Side-chain changes in an antibody against a Leptospira WGR domain protein

The target was a WGR domain protein from Leptospira, possibly a single domain of it: MKHYLTFQDDKSDKFWQIEVSENSFTVTYGKTGTSGQTQIKTFDDKEICLKEAKKLISEKLKKVM

The starting design was an antibody Fv, made of heavy and light variable domains: VH: EVKLVESGGGLVKPGGSLKLSCAASGFTLRRSLVSWVRQTADKRLEWVASISVGGITYYSGSVKGRFTISRDIARNILYLQMSSLRSEDTAMYYCARTDYRYDALYYWGQGTLVTVSA VL: DVVVTQTPLSLPVSLGDQASISCRSSQSLVNWNGIQNLEWYLQKPGQSPKLLIYKASNRASGVPDRFSGSGSGTDFTLKISRVEAEDLGVYYCFQTLNVYQTFGGGTKLEIK

The predicted pose of the binder on its target:
């Protein structure tokens, strides 16, 4: 599962991306057009990982507004 | 019971190579974020390398291009292949596993000593 | 690179004293989600490092409540309210803002 979001206003153009693989997800974020910074989170099982990833996507979509 | 046991340390001359092993038990490397951390004689700690669940590797700038982290999933062994060794690579090398509850290095081995000396 | 600087390098105390250790980061350790990406470890002589505090202020399981972490952004503090003999050793802060992680230089807590 992979989601890529961009956040753009007069002063910034930023991205946020999450990719789920098994029991781990990777978040990459930063200024659009750069490689950004990477964070990894690992869980005990893949169902928990996917649930947490979907929660973060939902929360991030709310913050874009 | 989670257990990590490092081995393969020893004395090596500058420019030499050495392969460290970390035998893991009580968990599977397949599903784990695992790392090498080293400690020099002055007690400073340095993160060296990590390998993700998906097999993506990350290296500190001090070792990138010289060290390779890898794993044998079937045997549940983590490796650190060290090449072009320098005196500043002399350290106790620990393997460590991230615990999902803390998102931090909770499990550590006892370490294996690498000495790089002419 | 994110640099973290610990002060003091050596902290002599009497048993029962309060001890305070500072960790300062070259850039904010707050991720996009508000998490403080700062951990504290204790290494006792002859042992491997042991996690004390994660996400700047949360105690790991089994860590006594006399240990507390605080701070945000670039400035972080570990406090020990009443130092006991078992608390002696070297304390490290560790930043995990991204996959390229760095330790502070360490603070040796010792009896004066």
């Amino acid at each position: 599962m992979k989601h890529y979001l961009t956040f753009q206003d007069d002063k910034s153009d930023k991205f946020w991306q999450i990719e789920v693989s098994e029991n781990s997800f990777t978040v990459t974020y930063g200024k659009t057009g750069t490689s950004g910074q990477t964070q990894i989170k690992t869980f005990d099982d893949k169902e928990i990982c996917l649930k947490e990833a979907k929660k973060l996507i939902s929360e991030k979509l709310k913050k874009v507004m | 019971e989670v257990k990590l046991v490092e081995s393969g340390g020893g004395l090596v001359k500058p420019g030499g190579s050495l392969k460290l092993s970390c035998a893991a038990s009580g968990f599977t490397l397949r599903r784990s974020l695992v790392s090498w951390v080293r400690q020099t004689a002055d007690k400073r700690l340095e993160w060296v390398a990590s390998i993700s669940v998906g097999g993506i590797t990350y290296y500190s700038g001090s070792v990138k291009g010289r060290f390779t982290i890898s794993r044998d999933i079937a045997r549940n062994i983590l490796y650190l292949q060290m090449s072009s060794l320098r005196s500043e690579d002399t350290a106790m090398y620990y393997c460590a596993r991230t615990d999902y509850r803390y998102d931090a290095l909770y499990y550590w081995g006892q370490g294996t000593l690498v000495t790089v000396s002419a | 690179d994110v640099v973290v600087t610990q002060t003091p390098l050596s902290l002599p105390v009497s048993l029962g004293d309060q001890a305070s250790i500072s960790c300062r980061s070259s850039q904010s350790l707050v991720n996009w989600n508000g998490i403080q990406n700062l951990e504290w470890y204790l290494q006792k002589p002859g042992q491997s490092p042991k996690l004390l505090i994660y996400k700047a202020s949360n105690r790991a399981s089994g860590v006594p409540d006399r240990f507390s972490g605080s701070g945000s952004g670039t400035d972080f503090t570990l406090k020990i309210s009443r130092v006991e003999a078992e608390d002696l050793g070297v304390y490290y802060c560790f930043q995990t803002l991204n996959v390229y992680q760095t330790f502070g230089g360490g603070t040796k807590l010792e009896i004066k």

This design had no position on the target that could be modelled with confidence. All the structures and outcomes described here came from computation, and none was checked by experiment. Each step made changes to the working design, the best one so far. Residues are numbered sequentially along each chain, without an antibody numbering scheme, and H1 to H3 and L1 to L3 denote the heavy and light binding loops.

Step 1. Heavy L33M, light K55N and light V99F were together predicted to impair binding. They put a flexible methionine in H1, removed a positive charge from L2 and added an aromatic ring to L3. Neither design had a reliable pose, so no contact could explain the result.

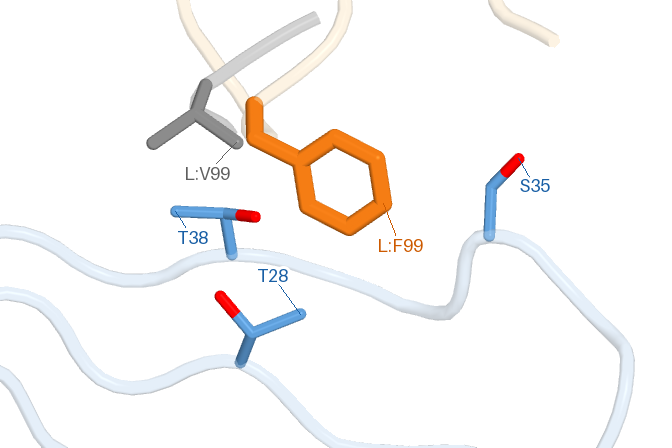
Light V99F near target Thr28, Ser35 and Thr38, with the old binder laid onto the new pose (old side chain gray, new orange, target residues blue). The close-ups each come from a single predicted structure, whose polar contacts are dashed; a bond that most other predictions lack is treated as absent in the text.

Step 2. The prediction for heavy R31K with light W32F and N98T was weaker binding. H1 kept its charge, L1 got a smaller ring and L3 traded an amide for a hydroxyl. Even these conservative changes fared worse, and the placement stayed uncertain.

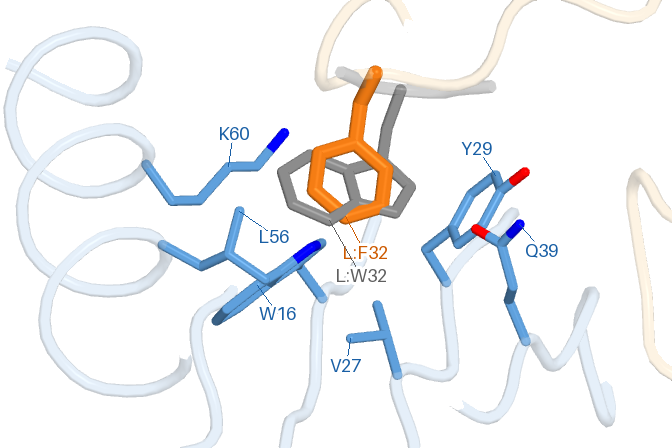
Light W32F near target Trp16, Val27, Tyr29 and Leu56.

Step 3. Heavy L33Q, V53H and D103E were expected to impair binding. Hydrophobic residues in H1 and H2 became polar, and an acid in H3 grew longer. Polar groups need well-placed partners, but no dependable structure showed whether they found any.

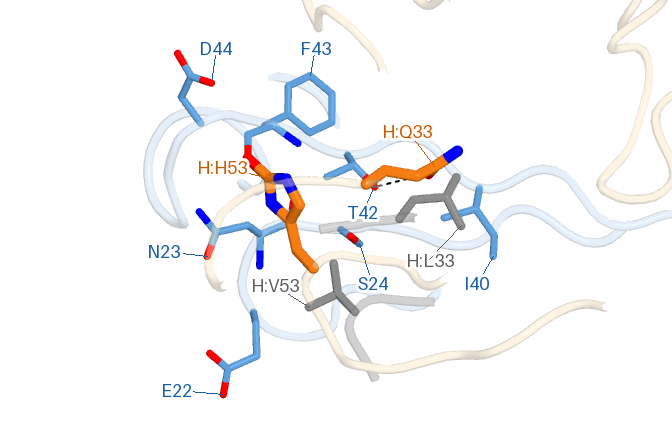
Heavy V53H and L33Q near target Glu22, Ser24 and Thr42.

Step 4. Combining heavy R31K with light L97S and V99Q lowered predicted binding. The lysine in H1 now came with a more polar L3. Lost hydrophobic surface might have mattered, though the pose was too doubtful to tell.

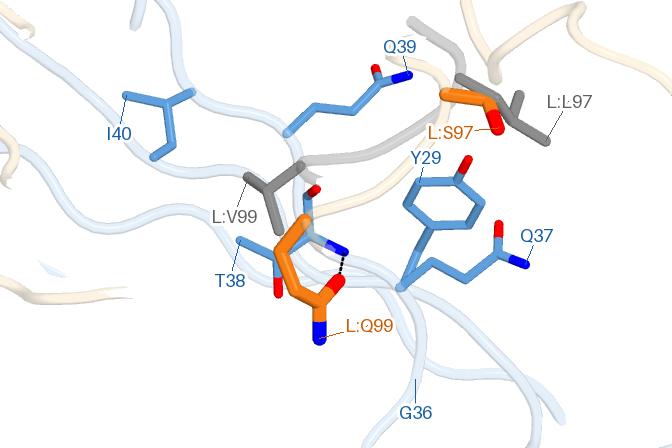
Light V99Q and L97S near target Gln37, Thr38 and Gln39.

Step 5. Heavy R31Y and V53Q with light L97N were predicted to impair binding. A ring replaced a charge in H1, while amides replaced aliphatic side chains in H2 and L3. These new hydrogen-bonding groups did not settle the antibody on a site.

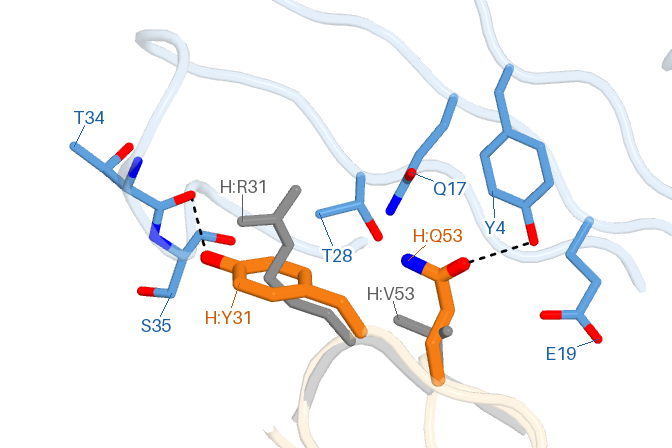
Heavy V53Q and R31Y near target Tyr4, Gln17 and Glu19, with the old binder laid onto the new pose.

Step 6. With heavy L33G, heavy V53F and light K55R, modelled binding declined. H1 lost a side chain, H2 gained bulk and L2 stayed positive. Glycine can loosen a loop, but this explanation could not be checked without a trustworthy pose.

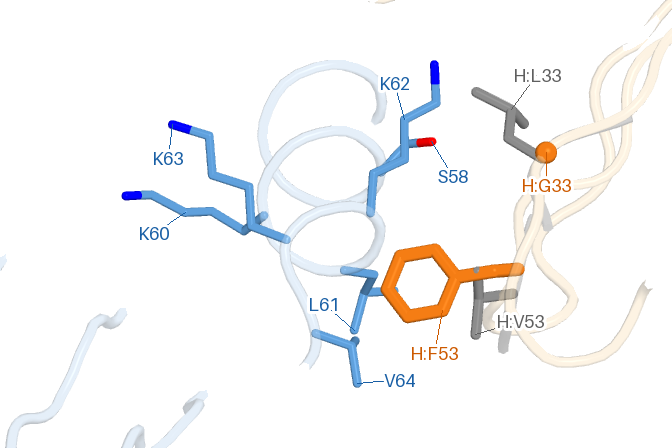
Heavy V53F and L33G near target Lys60, Leu61 and Lys63, with the old binder laid onto the new pose.

Step 7. Heavy R31S, heavy L105R and light N31D were jointly predicted to impair binding. In effect, a positive charge moved from H1 to H3 and a negative one appeared in L1. No partners could be assigned to them, and the starting design remained the working design.

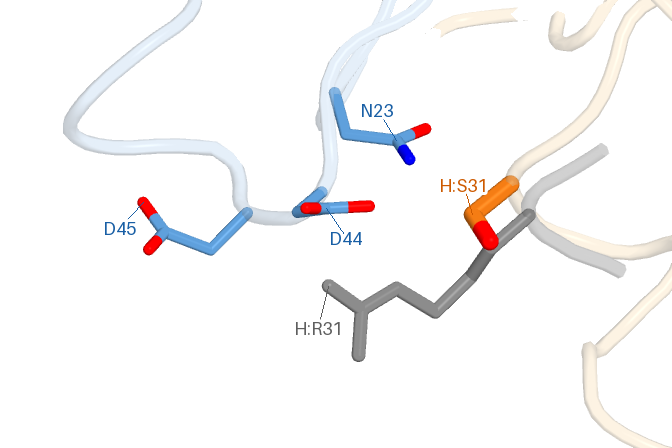
Heavy R31S near target Asn23, Asp44 and Asp45.

Step 8. Changing heavy G54L, Y58V and Y100F weakened predicted binding. H2 swapped a flexible glycine for leucine and lost a ring, while the H3 ring lost its hydroxyl. Greater hydrophobicity brought no well-defined interface.

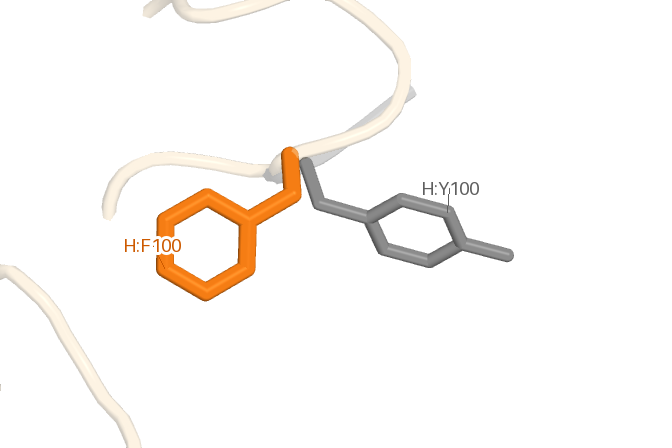
Heavy Y100F, with the old binder laid onto the new pose and no target residue close enough to draw.

Step 9. Heavy D103T with light L97I and V99Y was also expected to impair binding. H3 lost an acid, and L3 received a differently branched side chain and a ring. Like phenylalanine, tyrosine at light position 99 belonged to a losing combination with unresolved contacts.

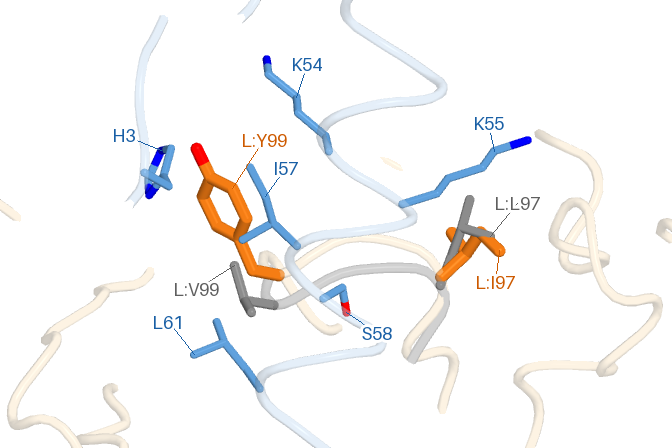
Light V99Y and L97I near target Lys54, Ile57 and Leu61, with the old binder laid onto the new pose.

Step 10. For heavy V53F with light N31S and L97F, computed binding was poorer. Rings entered H2 and L3, and a polar side chain in L1 shrank. Rings need a matching surface to lie against, and none was reliably identified.

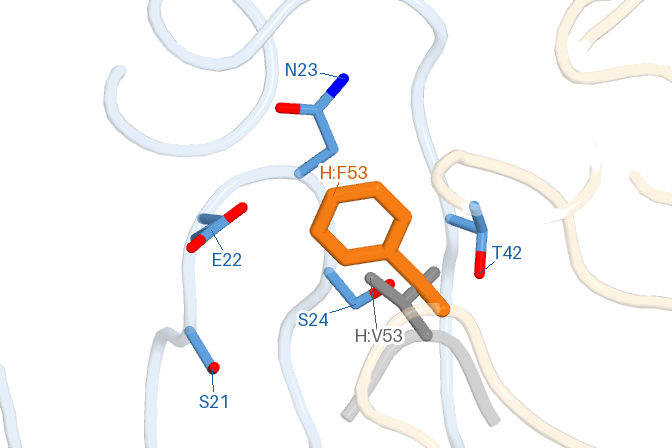
Heavy V53F near target Ser21, Glu22 and Ser24.

Step 11. Heavy R31S, heavy Y100M and light K55P were predicted to impair binding. H1 and L2 each lost a positive charge, and H3 lost a ring. Proline also constrains the backbone, but the uncertain placement left the cause open.

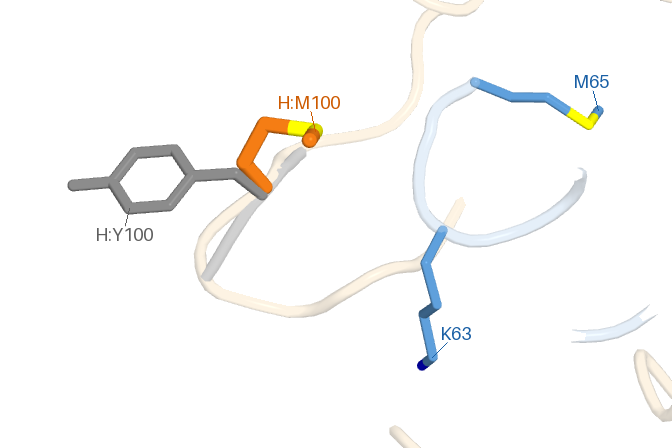
Heavy Y100M near target Lys63 and Met65, with the old binder laid onto the new pose.

Step 12. Heavy R31Y and S52M, along with light N98S, reduced predicted binding. They added a ring to H1, enlarged a small H2 residue and shortened a polar one in L3. Again there were no credible contacts to compare.

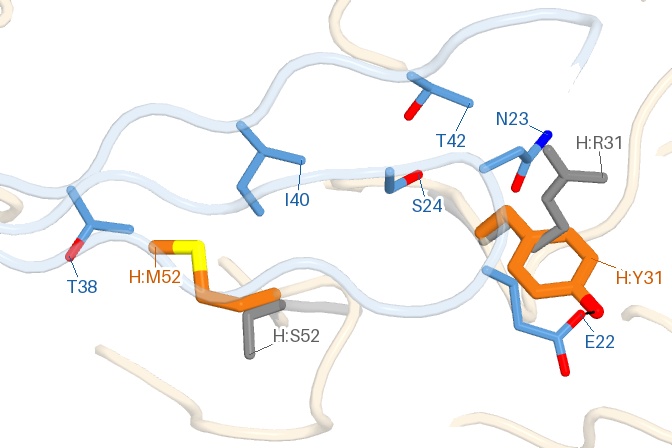
Heavy R31Y and S52M near target Asn23, Ile40 and Thr42, with the old binder laid onto the new pose.

Step 13. Heavy Y58H, heavy T98V and light W32Y were expected to impair binding. Rings in H2 and L1 became smaller, and a methyl replaced a hydroxyl in H3. With the pose still undefined, the loss went unexplained and the starting design was kept.

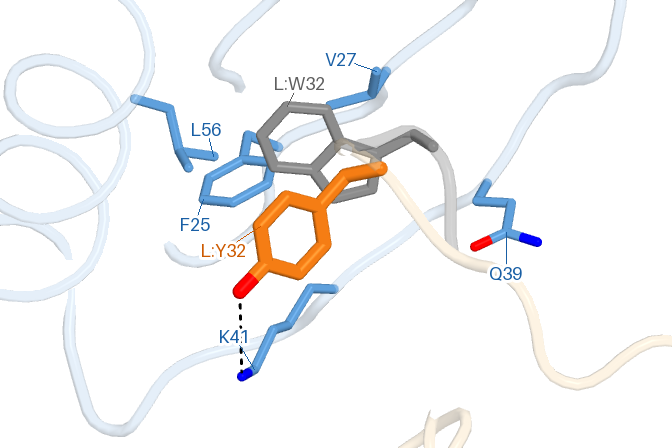
Light W32Y near target Val27, Gln39 and Leu56, with the old binder laid onto the new pose.

Step 14. Heavy S52Y, heavy D99V and light N31D were predicted to improve binding. Where there had been no reliable pose, heavy Tyr52 in H2 now packed against target Ile40, and light Asp31 in L1 touched and hydrogen-bonded to target Gln39. These neighbours on a target strand offered complementary chemistry, a hydrocarbon surface for the ring and an amide donor for the acid. Heavy Val99 in H3 made no persistent contact. No single change could take the credit, and N31D had been part of a losing set in step 7. All three entered the working design.

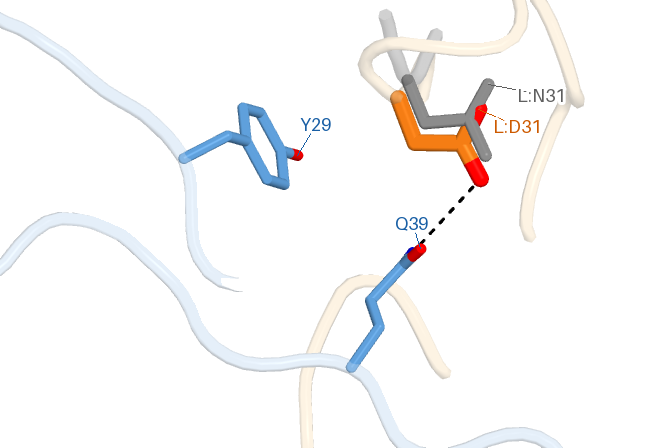
Light N31D near target Tyr29 and Gln39.

Step 15. Heavy R30W with light L97Y and N98S was predicted to impair binding severely. Heavy Arg30 in H1 had formed a salt bridge with target Glu22. In L3, light Asn98 had hydrogen-bonded to target Gln37, as had the backbone of light Leu97 to target Gln39. The variant lost its defined pose. Tryptophan cannot supply arginine's charge and serine has less reach than asparagine, so either loss may have contributed. The changes were discarded.

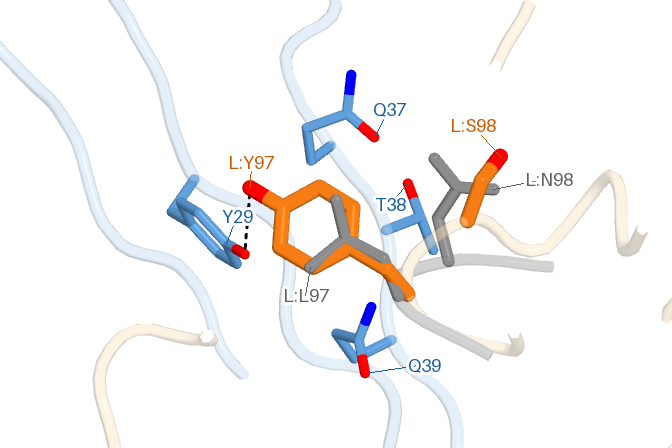
Light L97Y and N98S near target Tyr29, Gln37 and Gln39.

Step 16. A large drop in predicted binding followed heavy Y100L with light D31R and L97S. Heavy Tyr100 in H3 had rested against target Phe43, Asp44 and Ile48, while light Asp31 and the light Leu97 backbone had held target Gln39. Afterwards the antibody could no longer be placed reliably. Leucine lacks the broad face of a ring, and arginine put a long positive donor where a short acceptor had been. Either could have upset the fit, as could the smaller residue in L3. The working design stayed as it was.

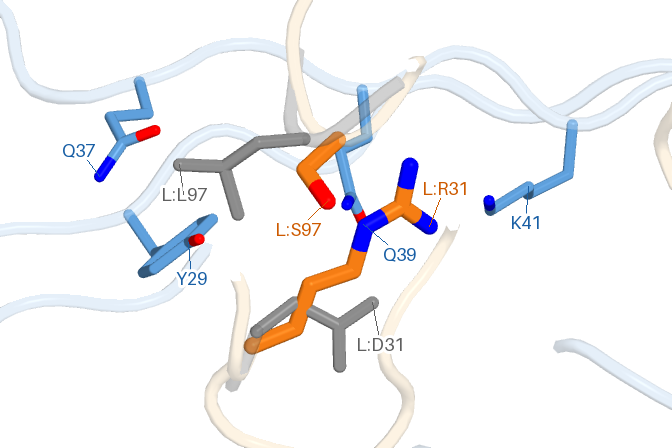
Light D31R and L97S near target Tyr29, Gln39 and Lys41, with the variant laid onto the earlier design's pose.

Step 17. Heavy R31S, L33H and L105R were predicted to improve binding greatly. In H1, Ser31 kept the backbone hydrogen bond to target Asn23 but gave up arginine's packing there, and His33 only grazed target Thr42, as leucine had. Position 105 in H3 made no lasting contact before or after. Elsewhere, heavy Val53 gained packing on target Ser24 and heavy Tyr100 on target Lys41, while heavy Asp103 lost its salt bridge to that lysine. The loops may have seated better, but the contacts hardly explained so large a gain. R31S and L105R had both appeared in step 7, suggesting that their value depended on the surrounding sequence. All three were carried forward.

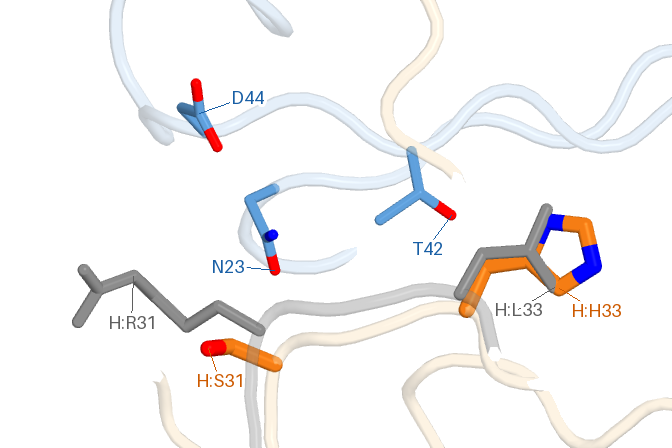
Heavy R31S and L33H near target Asn23, Thr42 and Asp44.

Step 18. Heavy G54K, heavy T98V and light I35T were together expected to improve binding. Heavy Gly54 in H2 had made no steady contact, whereas lysine reached target Glu19 and formed a salt bridge. Heavy Val98 now brushed target Thr42, which threonine had not, and light position 35 in L1 still had no regular partner. Heavy Arg101 also gained a salt bridge to target Asp44, and light Asn33 a hydrogen bond to target Glu59. Packing was lost between heavy Val53 and target Glu22, and between light Asp31 and target Gln39. The new charge pairs plausibly outweighed those losses, though no change was tested alone. All three were kept.

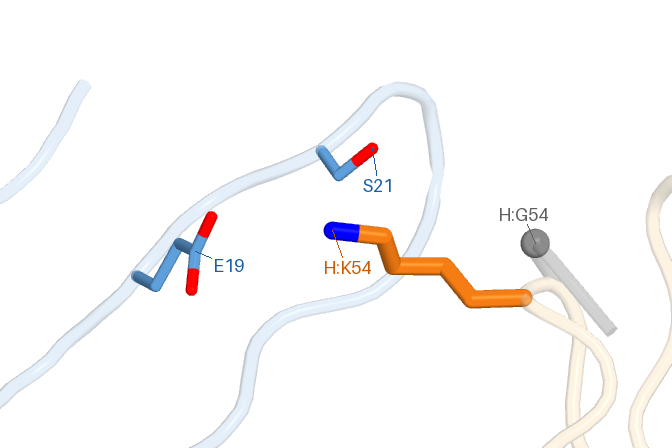
Heavy G54K near target Glu19 and Ser21.

The design from step 18 was the best overall, with a confidently modelled interface and far better predicted binding than the start. It carried heavy R31S, L33H, S52Y, G54K, T98V, D99V and L105R, and light N31D and I35T.

Its sequence was: VH: EVKLVESGGGLVKPGGSLKLSCAASGFTLRSSHVSWVRQTADKRLEWVASIYVKGITYYSGSVKGRFTISRDIARNILYLQMSSLRSEDTAMYYCARVVYRYDARYYWGQGTLVTVSA VL: DVVVTQTPLSLPVSLGDQASISCRSSQSLVDWNGTQNLEWYLQKPGQSPKLLIYKASNRASGVPDRFSGSGSGTDFTLKISRVEAEDLGVYYCFQTLNVYQTFGGGTKLEIK

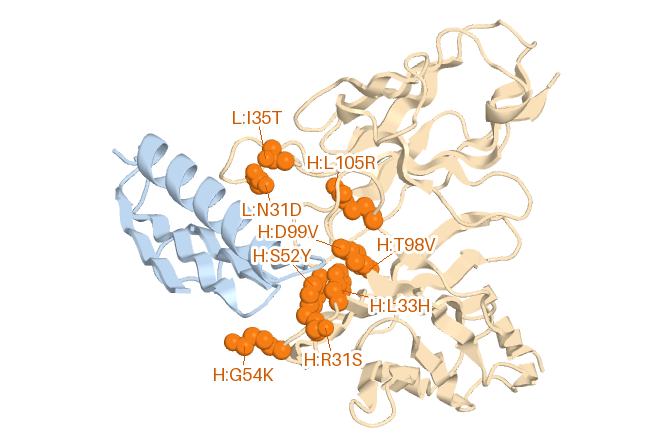
The final complex, with the target pale blue, the binder pale orange and side chains that differ from the start as orange spheres.

The predictions favored a binder that followed the target strand from Gln37 to Thr42. Heavy Tyr100 paired backbone to backbone with target Thr42, as did light Val99 with target Thr38. Short polar side chains suited the glutamines, with light Asn98 at target Gln37 and light Asp31 at target Gln39, which the light Leu97 backbone also bound.

Aromatic and aliphatic side chains supplied the packing. Heavy Tyr52, heavy Tyr58 and light Val99 gathered around target Ile40, heavy Val99 and Tyr100 met target Phe43, and heavy His33 lay on target Thr42. The large ring of light Trp32 covered target Trp16, Val27, Tyr29, Leu56 and Lys60. Beside it, light Asn33 hydrogen-bonded to the helical target residues Glu59 and Lys63.

The models also favored positive charges opposite the target's acids: heavy Lys54 at Glu19, and heavy Arg97 and Arg101 at Asp44. A small serine sufficed at heavy position 31, where the backbone bound target Asn23. The combinations most clearly to avoid removed heavy Arg30 while altering light Leu97 and Asn98, or removed the heavy Tyr100 ring while reversing the charge of light Asp31 and shrinking light Leu97. Because changes always came in groups, these predicted preferences applied to combinations more firmly than to any one residue.